The target is the divalent-cation tolerance protein CutA from Gemmatimonadetes.

Target sequence: MGSREPFRGGARGPAPAPGVCVVFVTGPDRDVLLALGRTLVEERLAACASVLGGVRSVFRWGAAVEEAEEALAILKTTRARLEELTVRIRALHSYDEPEVVAVPAAGGSASYLAWVAGAVADG

Starting nanobody, numbered sequentially along the chain: QVQLQESGGGLVQPGGSLRLSCAASGTTLSNRWLGWYRQAPGKERELVASIFADDTTFYAESVEGRFTISRDNVKNTLYLQMNSLKPEDTAMYYCRDFGTGSWGQGTQVTVSS

Backbone model:
């Protein structure tokens, strides 16, 4: 939320992603995931949380293929904080196995990636 | 089978207080992620407050500082203490167990002079 600075440095291709991870979390509705995401950001385990409603999920549950209305949260954190983030989601959630999947960022805006890393560095 | 029953709603003047209760049967409320939602006429339900499995709490910005969520494991009851009530708080209030997705039947809160 600070003031914007002009982008500097590499004018070609995105900068390397120094350990940034994008984490996907599904849940029953948008408000639940916003409550979760805000808690994680306040605790500096995630730099930000973006929540989408209107998700239709199709999955196998036992012998059946099921459908559900859900929401999706997209979090950004670092590889260094990922284990702690996952443990914290499990502690906040009543499920035995929360739906948490992380992927490494291949690259991106250097200033943005640095901001992500700084936002979660004081763990 | 989880069953939730809200109570404690009513008519109150602006600035007043109410305490909502949500009694549970078919499960214990300890270590569960629970919440209070509200729905005003013509609007969608919105999360007002939640208590996570480890008792960490969350509040919507519109009620922060005025509402307090808590649970009493002996009485197996979830509470919402609502202080400094405003006309904008008028709604049907529901409790919810996020693990099972169960909802209560709701209790009406009306804030008017």
């Amino acid at each position: 939320m600070g003031s914007r600075e002009p982008f500097r440095g590499g004018a070609r291709g995105p900068a390397p992603a120094p350990g940034v991870c994008v984490v996907f979390v599904t849940g029953p509705d948008r408000d639940v995931l916003l409550a979760l995401g805000r808690t994680l950001v306040e605790e500096r385990l995630a730099a930000c949380a973006s929540v989408l409603g209107g998700v239709r999920s199709v999955f196998r549950w036992g012998a059946a293929v099921e459908e559900a209305e859900e929401a999706l949260a997209i979090l950004k954190t670092t590889r260094a904080r990922l284990e702690e983030l996952t443990v914290r989601i499990r502690a906040l959630h009543s499920y035995d196995e929360p739906e948490v999947v992380a992927v490494p960022a291949a690259g991106g805006s250097a200033s943005y990636l640095a901001w992500v890393a700084g936002a979660v560095a004081d763990g | 089978q989880v069953q939730l029953q809200e109570s404690g709603g009513g008519l109150v003047q602006p600035g007043g207080s109410l305490r909502l209760s949500c009694a549970a049967s078919g499960t214990t409320l300890s270590n569960r992620w629970l919440g209070w939602y509200r729905q005003a006429p013509g609007k969608e339900r919105e999360l007002v407050a939640s208590i996570f499995a480890d008792d960490t709490t969350f509040y919507a910005e519109s009620v922060e500082g005025r509402f307090t969520i808590s649970r009493d494991n002996v009485k197996n009851t979830l509470y919402l203490q609502m202080n400094s009530l405003k006309p904008e708080d008028t709604a049907m209030y529901y409790c919810r167990d996020f693990g099972t997705g169960s909802w209560g039947q709701g209790t009406q809160v009306t804030v008017s002079s």

Every structure and binding effect here is a computed prediction, not a measurement.

## Step 1: W33N

When it comes to W33N, predicted binding gets far worse. The CDR1 tryptophan rests against target V32, L36 and H93, and with asparagine there the nanobody cannot be placed reliably. A small polar side chain probably covers this largely nonpolar patch poorly.

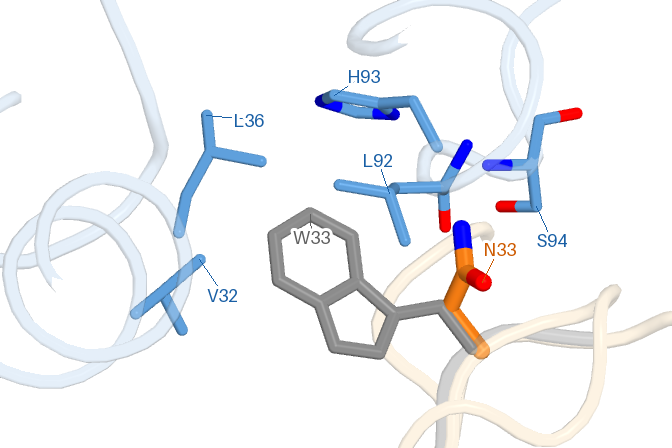
W33N overlaid on the earlier pose, with the old side chain gray, the new one orange and target V32, L36 and H93 blue. Only one of the repeated predictions is pictured each time, with dashes for its possible hydrogen bonds; a bond that most other predictions lack is treated as absent in the text.

## Step 2: D54H

D54H is predicted to bind far more loosely than the incumbent, still the starting design. The CDR2 aspartate forms a salt bridge with target R88. Histidine lacks the negative charge, which may be why no dependable binding pose emerges.

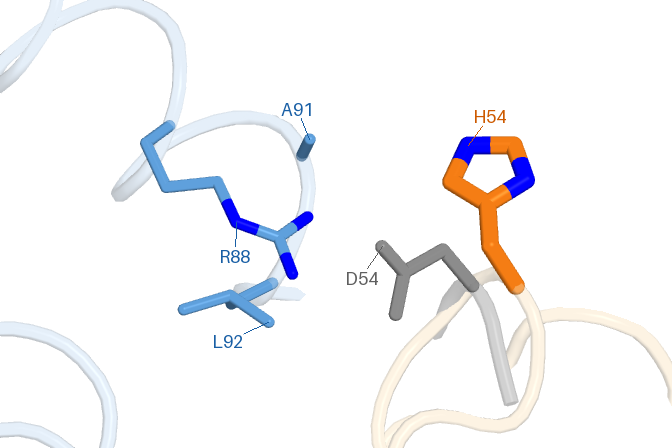
D54H overlaid on the earlier pose, beside target R88, A91 and L92.

## Step 3: D54R

D54R seems to hurt modeled binding badly. Again the pose is uncertain, but arginine would put a positive charge beside target R88, plausibly turning attraction into repulsion.

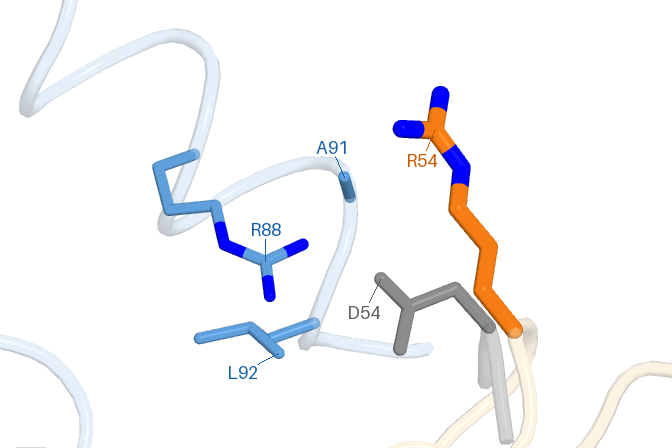
D54R overlaid on the earlier pose, near target R88, A91 and L92.

## Step 4: F52I

F52I appears to impair predicted binding severely. The CDR2 phenylalanine lies on a hydrophobic patch formed by the target's helical residues A35, L36 and L92. Isoleucine is greasy too, yet yields no convincing complex, suggesting that the ring's flat shape matters.

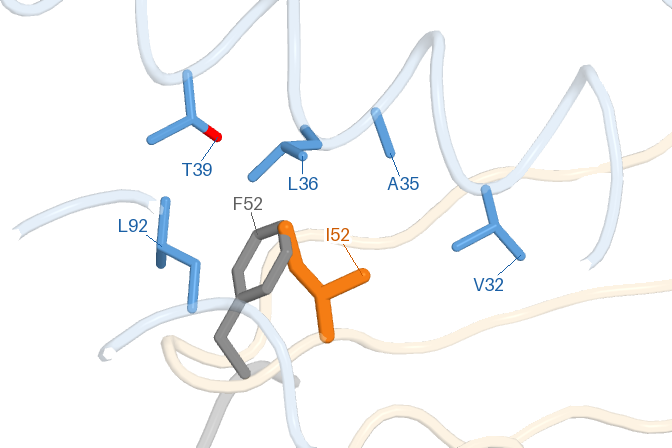
F52I with target A35, L36 and L92.

## Step 5: Y59L

In the Y59L variant, predicted binding is about as strong as in the incumbent, which stays. This CDR2 tyrosine only grazes target R38, and leucine makes no lasting contact, so there seems little to lose.

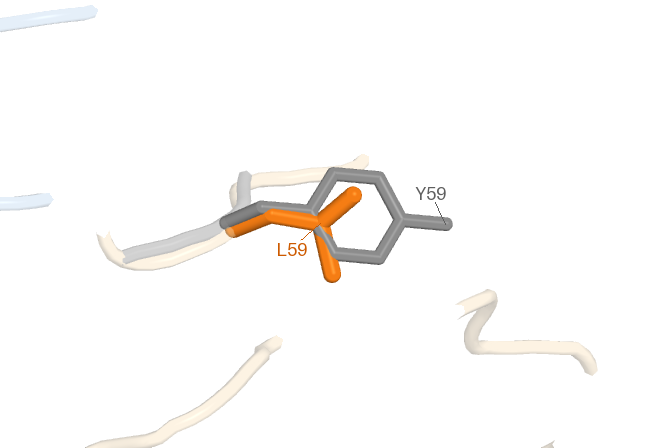
Y59L, with no target residue near enough to draw.

## Step 6: W33V and A53K

With W33V and A53K together, predicted binding gets better, and both carry forward. Valine trades the tryptophan's contacts for one with target S94. In CDR2, alanine's backbone hydrogen bond to target L92 gives way to a lysine that lies against target H93 and hydrogen-bonds to the backbone of R90 and H93. Lysine may suit this spot because the end of a helix exposes carbonyl oxygens.

Elsewhere, binder Y37 gains packing and a hydrogen bond with target D31, and binder F98 reaches target D29. Neither mutation is tested alone, so the credit belongs to the pair.

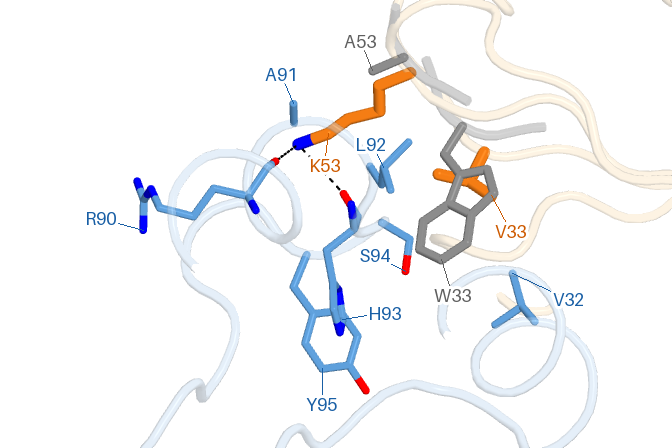
W33V and A53K with target V32, R90, L92, H93 and S94.

## Step 7: T100S

T100S is probably indistinguishable from the incumbent in predicted affinity, and is not kept. Neither side chain at this CDR3 position stays in contact with the target.

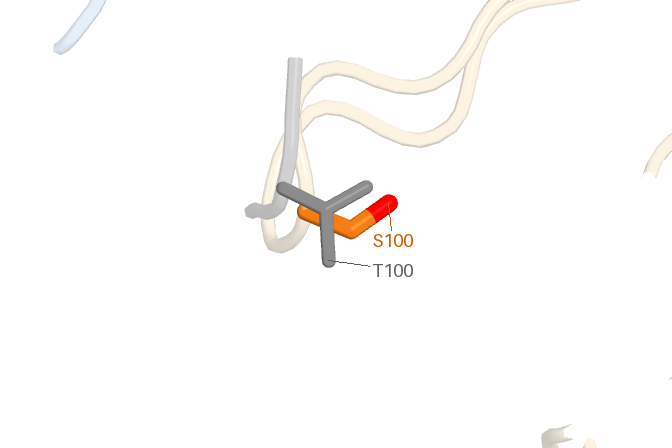
T100S, with no target residue within drawing range.

## Step 8: S50T

S50T seems to help modeled binding and joins the incumbent. The CDR2 serine brushes target A35, while threonine brushes both V32 and A35. Its extra methyl may fill a small nonpolar gap, though such light contacts are a thin explanation.

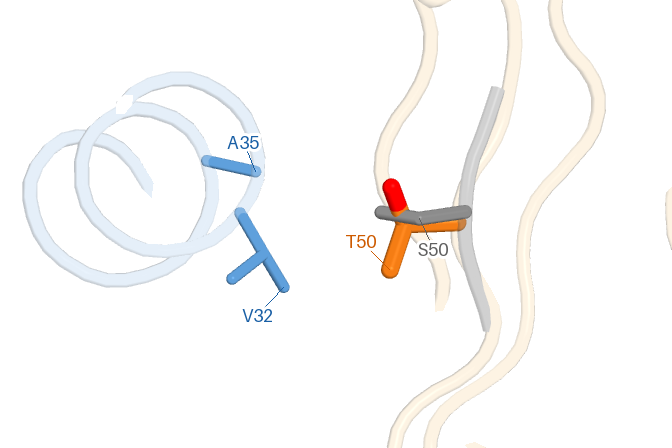
S50T beside target V32 and A35.

## Step 9: T56W

T56W appears to weaken predicted binding sharply. The CDR2 threonine hydrogen-bonds to target R88 and nestles against L92, whereas the variant has no trustworthy pose. Tryptophan removes the hydroxyl and may simply be too bulky.

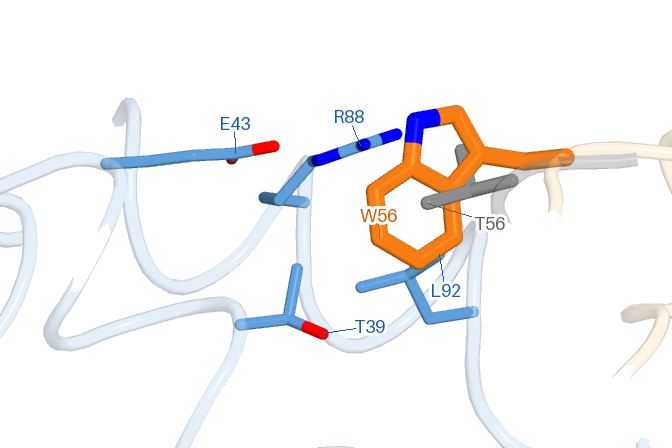
T56W with target T39, E43, R88 and L92.

## Step 10: F52H

In the F52H variant, computed binding is far weaker than in the incumbent. Histidine keeps a flat ring, but no reliable complex results. It is probably too polar for target A35, L36 and L92, so flatness alone seems insufficient.

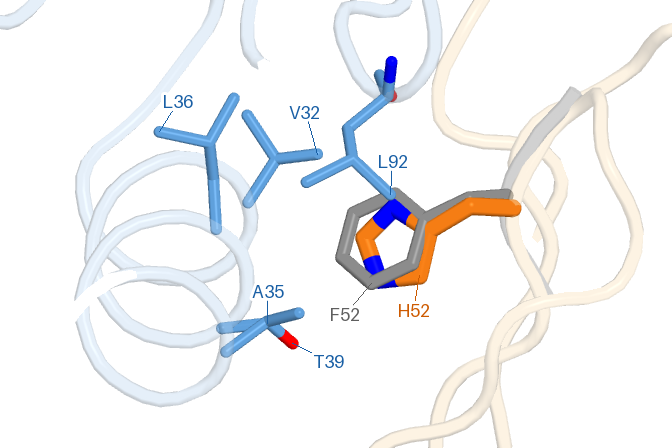
F52H near target A35, L36 and L92.

## Step 11: V33H

As for V33H, predicted binding gets worse. Histidine touches target S94 just as valine does, so the cost may lie elsewhere. Binder Y37 switches from target D31 back to D29, and binder F98 loses target D29, although binder L47 gains a backbone hydrogen bond to target D31. The ring may nudge the whole interface.

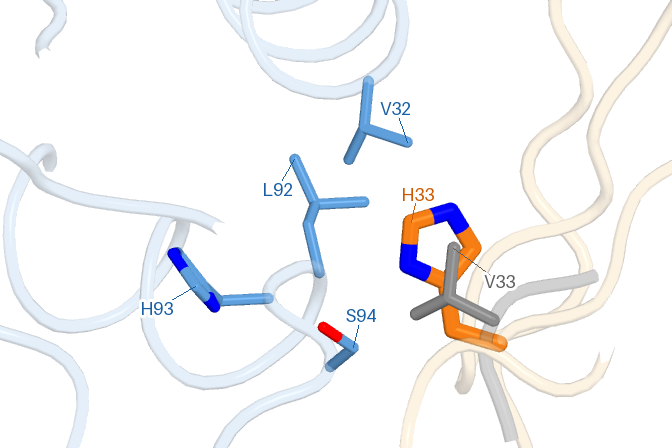
V33H with target V32, L92, H93 and S94.

## Step 12: G99N

G99N is expected to bind more tightly than the incumbent and replaces it. The CDR3 glycine hardly reaches target S94, but asparagine sits against it and hydrogen-bonds to its backbone. The amide likely turns a near miss into a useful polar contact.

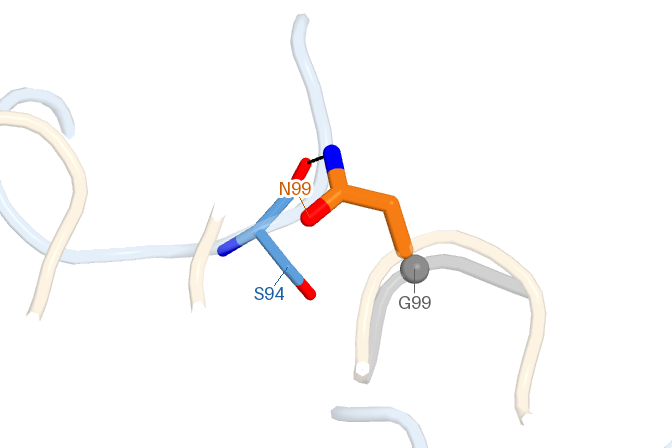
G99N beside target S94.

## Step 13: K53R

K53R seems not to matter for predicted binding, so lysine stays. Arginine keeps the hydrogen bond to the target's H93 backbone, swaps the one at R90 for Y95, and leans on L92 instead of H93. It also forms a salt bridge with target D96, but the gains and losses apparently cancel.

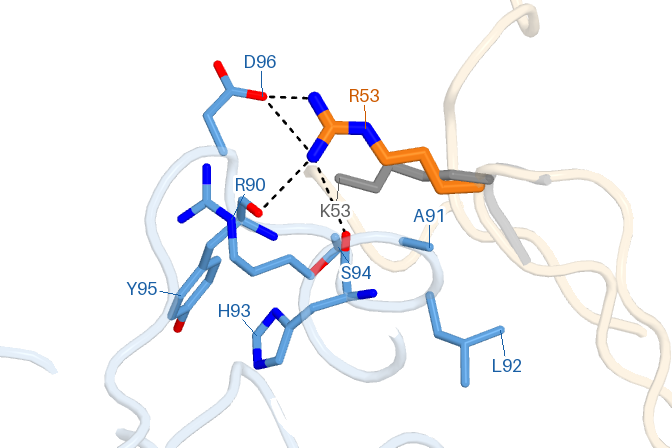
K53R with target R90, L92, H93, Y95 and D96.

## Step 14: F52Y and K53T

F52Y and K53T together appear to damage predicted binding heavily, leaving the pose unresolved. Tyrosine would bring a hydroxyl to the target's hydrophobic patch, and threonine is probably too short for lysine's hydrogen bonds. Either mutation, or both, could be responsible.

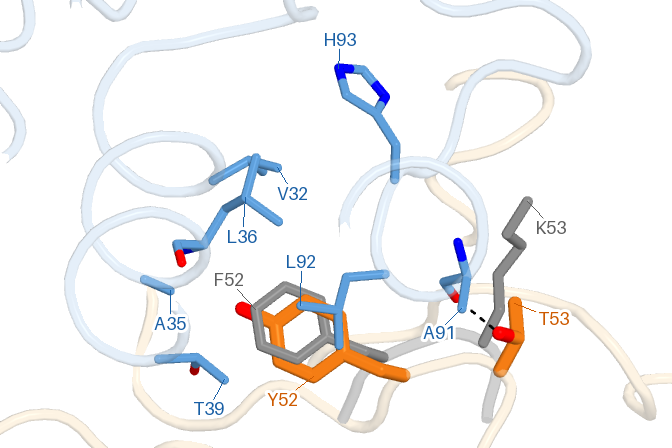
F52Y and K53T with target A35, L36, L92 and H93.

## Step 15: G101M

In the G101M variant, modeled binding is stronger than in the incumbent, and the mutation is kept. The CDR3 glycine has no persistent contact, while methionine reaches P28 and D29 in a target loop. Its long, flexible side chain likely extends the buried surface.

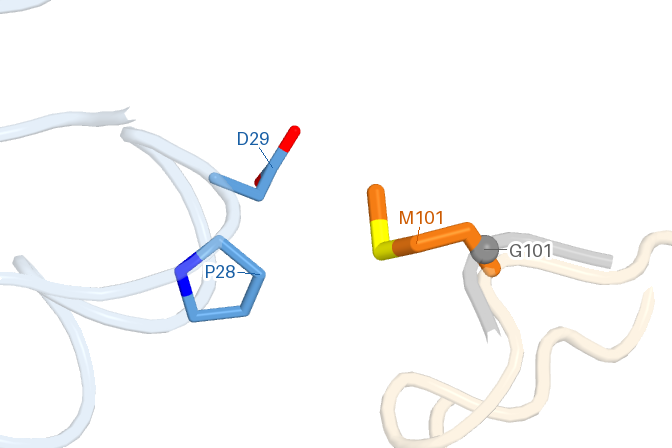
G101M beside target P28 and D29.

## Step 16: F58D

With F58D, predicted binding gets better, giving a new incumbent. Aspartate preserves this CDR2 position's packing against target A35 and R38 and adds a salt bridge to R38. Binder T50 also settles onto target A35. These gains seem to outweigh the like charge of nearby target E42.

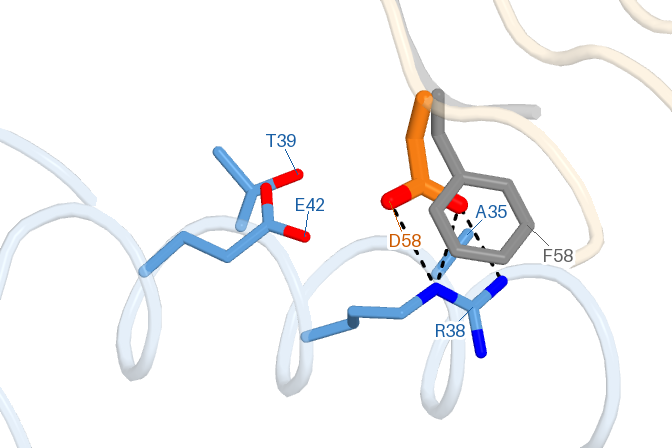
F58D with target A35, R38, T39 and E42.

## Step 17: F98L

F98L is predicted to bind more loosely than the incumbent. The CDR3 phenylalanine spans target D29 and V32, but leucine holds only V32. Binder Y37 loses target D31 and binder T50 loses its packing with target A35. New contacts from binder L47 to target D31 and V32 apparently fail to compensate.

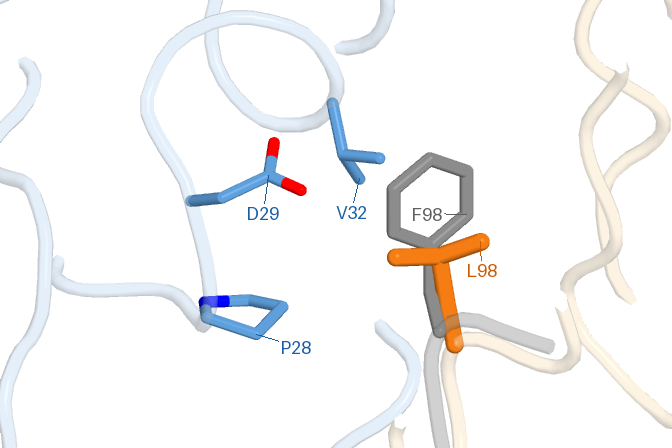
F98L near target P28, D29 and V32.

## Step 18: F98T

F98T seems to hurt computed binding. Threonine also retains only target V32, with the same losses at binder Y37 and T50, despite added contacts from binder L47 and N99. Both replacements suggest that the ring helps seat its neighbors.

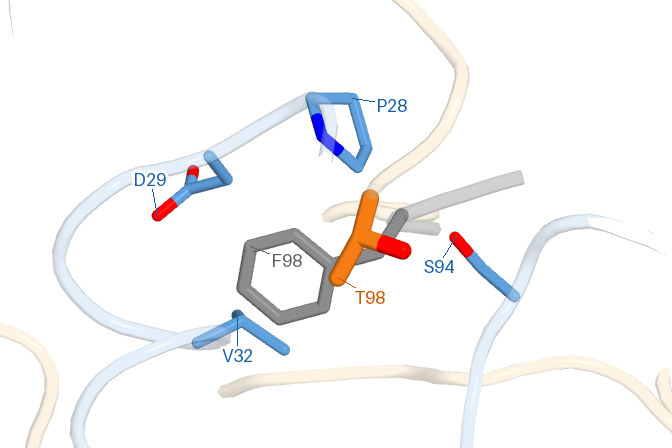
F98T with target P28, D29, V32 and S94.

## Step 19: R96K

R96K appears to leave predicted binding about the same, and arginine stays. Either residue at this CDR3 position forms a salt bridge with target D29, so charge probably matters more than shape.

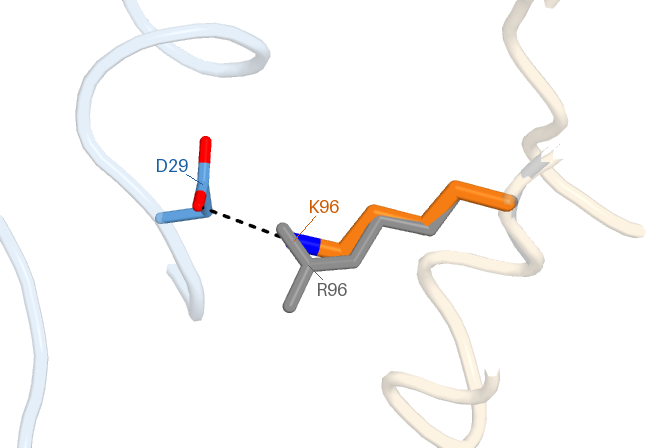
R96K beside target D29.

## What this target wants

The best design carries W33V, S50T, A53K, F58D, G99N and G101M. It is predicted to bind far better than the start, with a confidently modeled interface.

Final sequence: QVQLQESGGGLVQPGGSLRLSCAASGTTLSNRVLGWYRQAPGKERELVATIFKDDTTDYAESVEGRFTISRDNVKNTLYLQMNSLKPEDTAMYYCRDFNTMSWGQGTQVTVSS

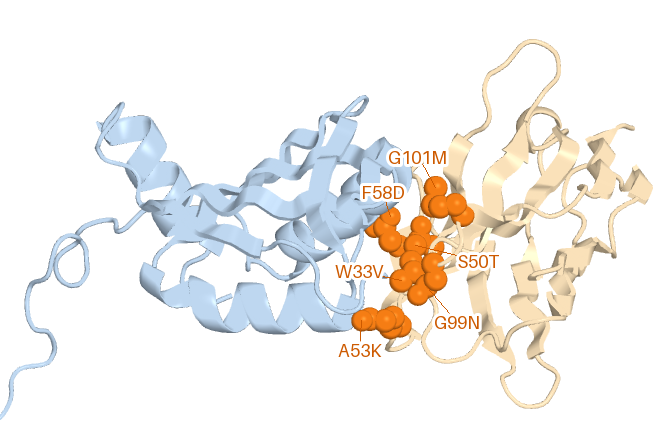
The final complex, with the target pale blue, the binder pale orange and side chains that differ from the start as orange spheres.

The predictions favor a hydrophobic center with well-matched polar groups around it. In the binder, that means phenylalanine at 52 for target A35, L36 and L92, another at 98 for target D29 and V32, and a compact threonine at 50. Binder D54 and T56 engage target R88, an acid at 58 pairs with target R38, and a positive residue at 96 pairs with target D29.

Along the target's loops, the models favor a long, basic side chain at binder position 53 alongside valine at 33, a hydrogen-bonding asparagine at 99, and methionine at 101.

They disfavor giving up the binder's negative charge at 54, adding bulk at 56, or replacing either phenylalanine with a smaller or more polar residue. At binder position 33, both asparagine and histidine weaken predicted binding.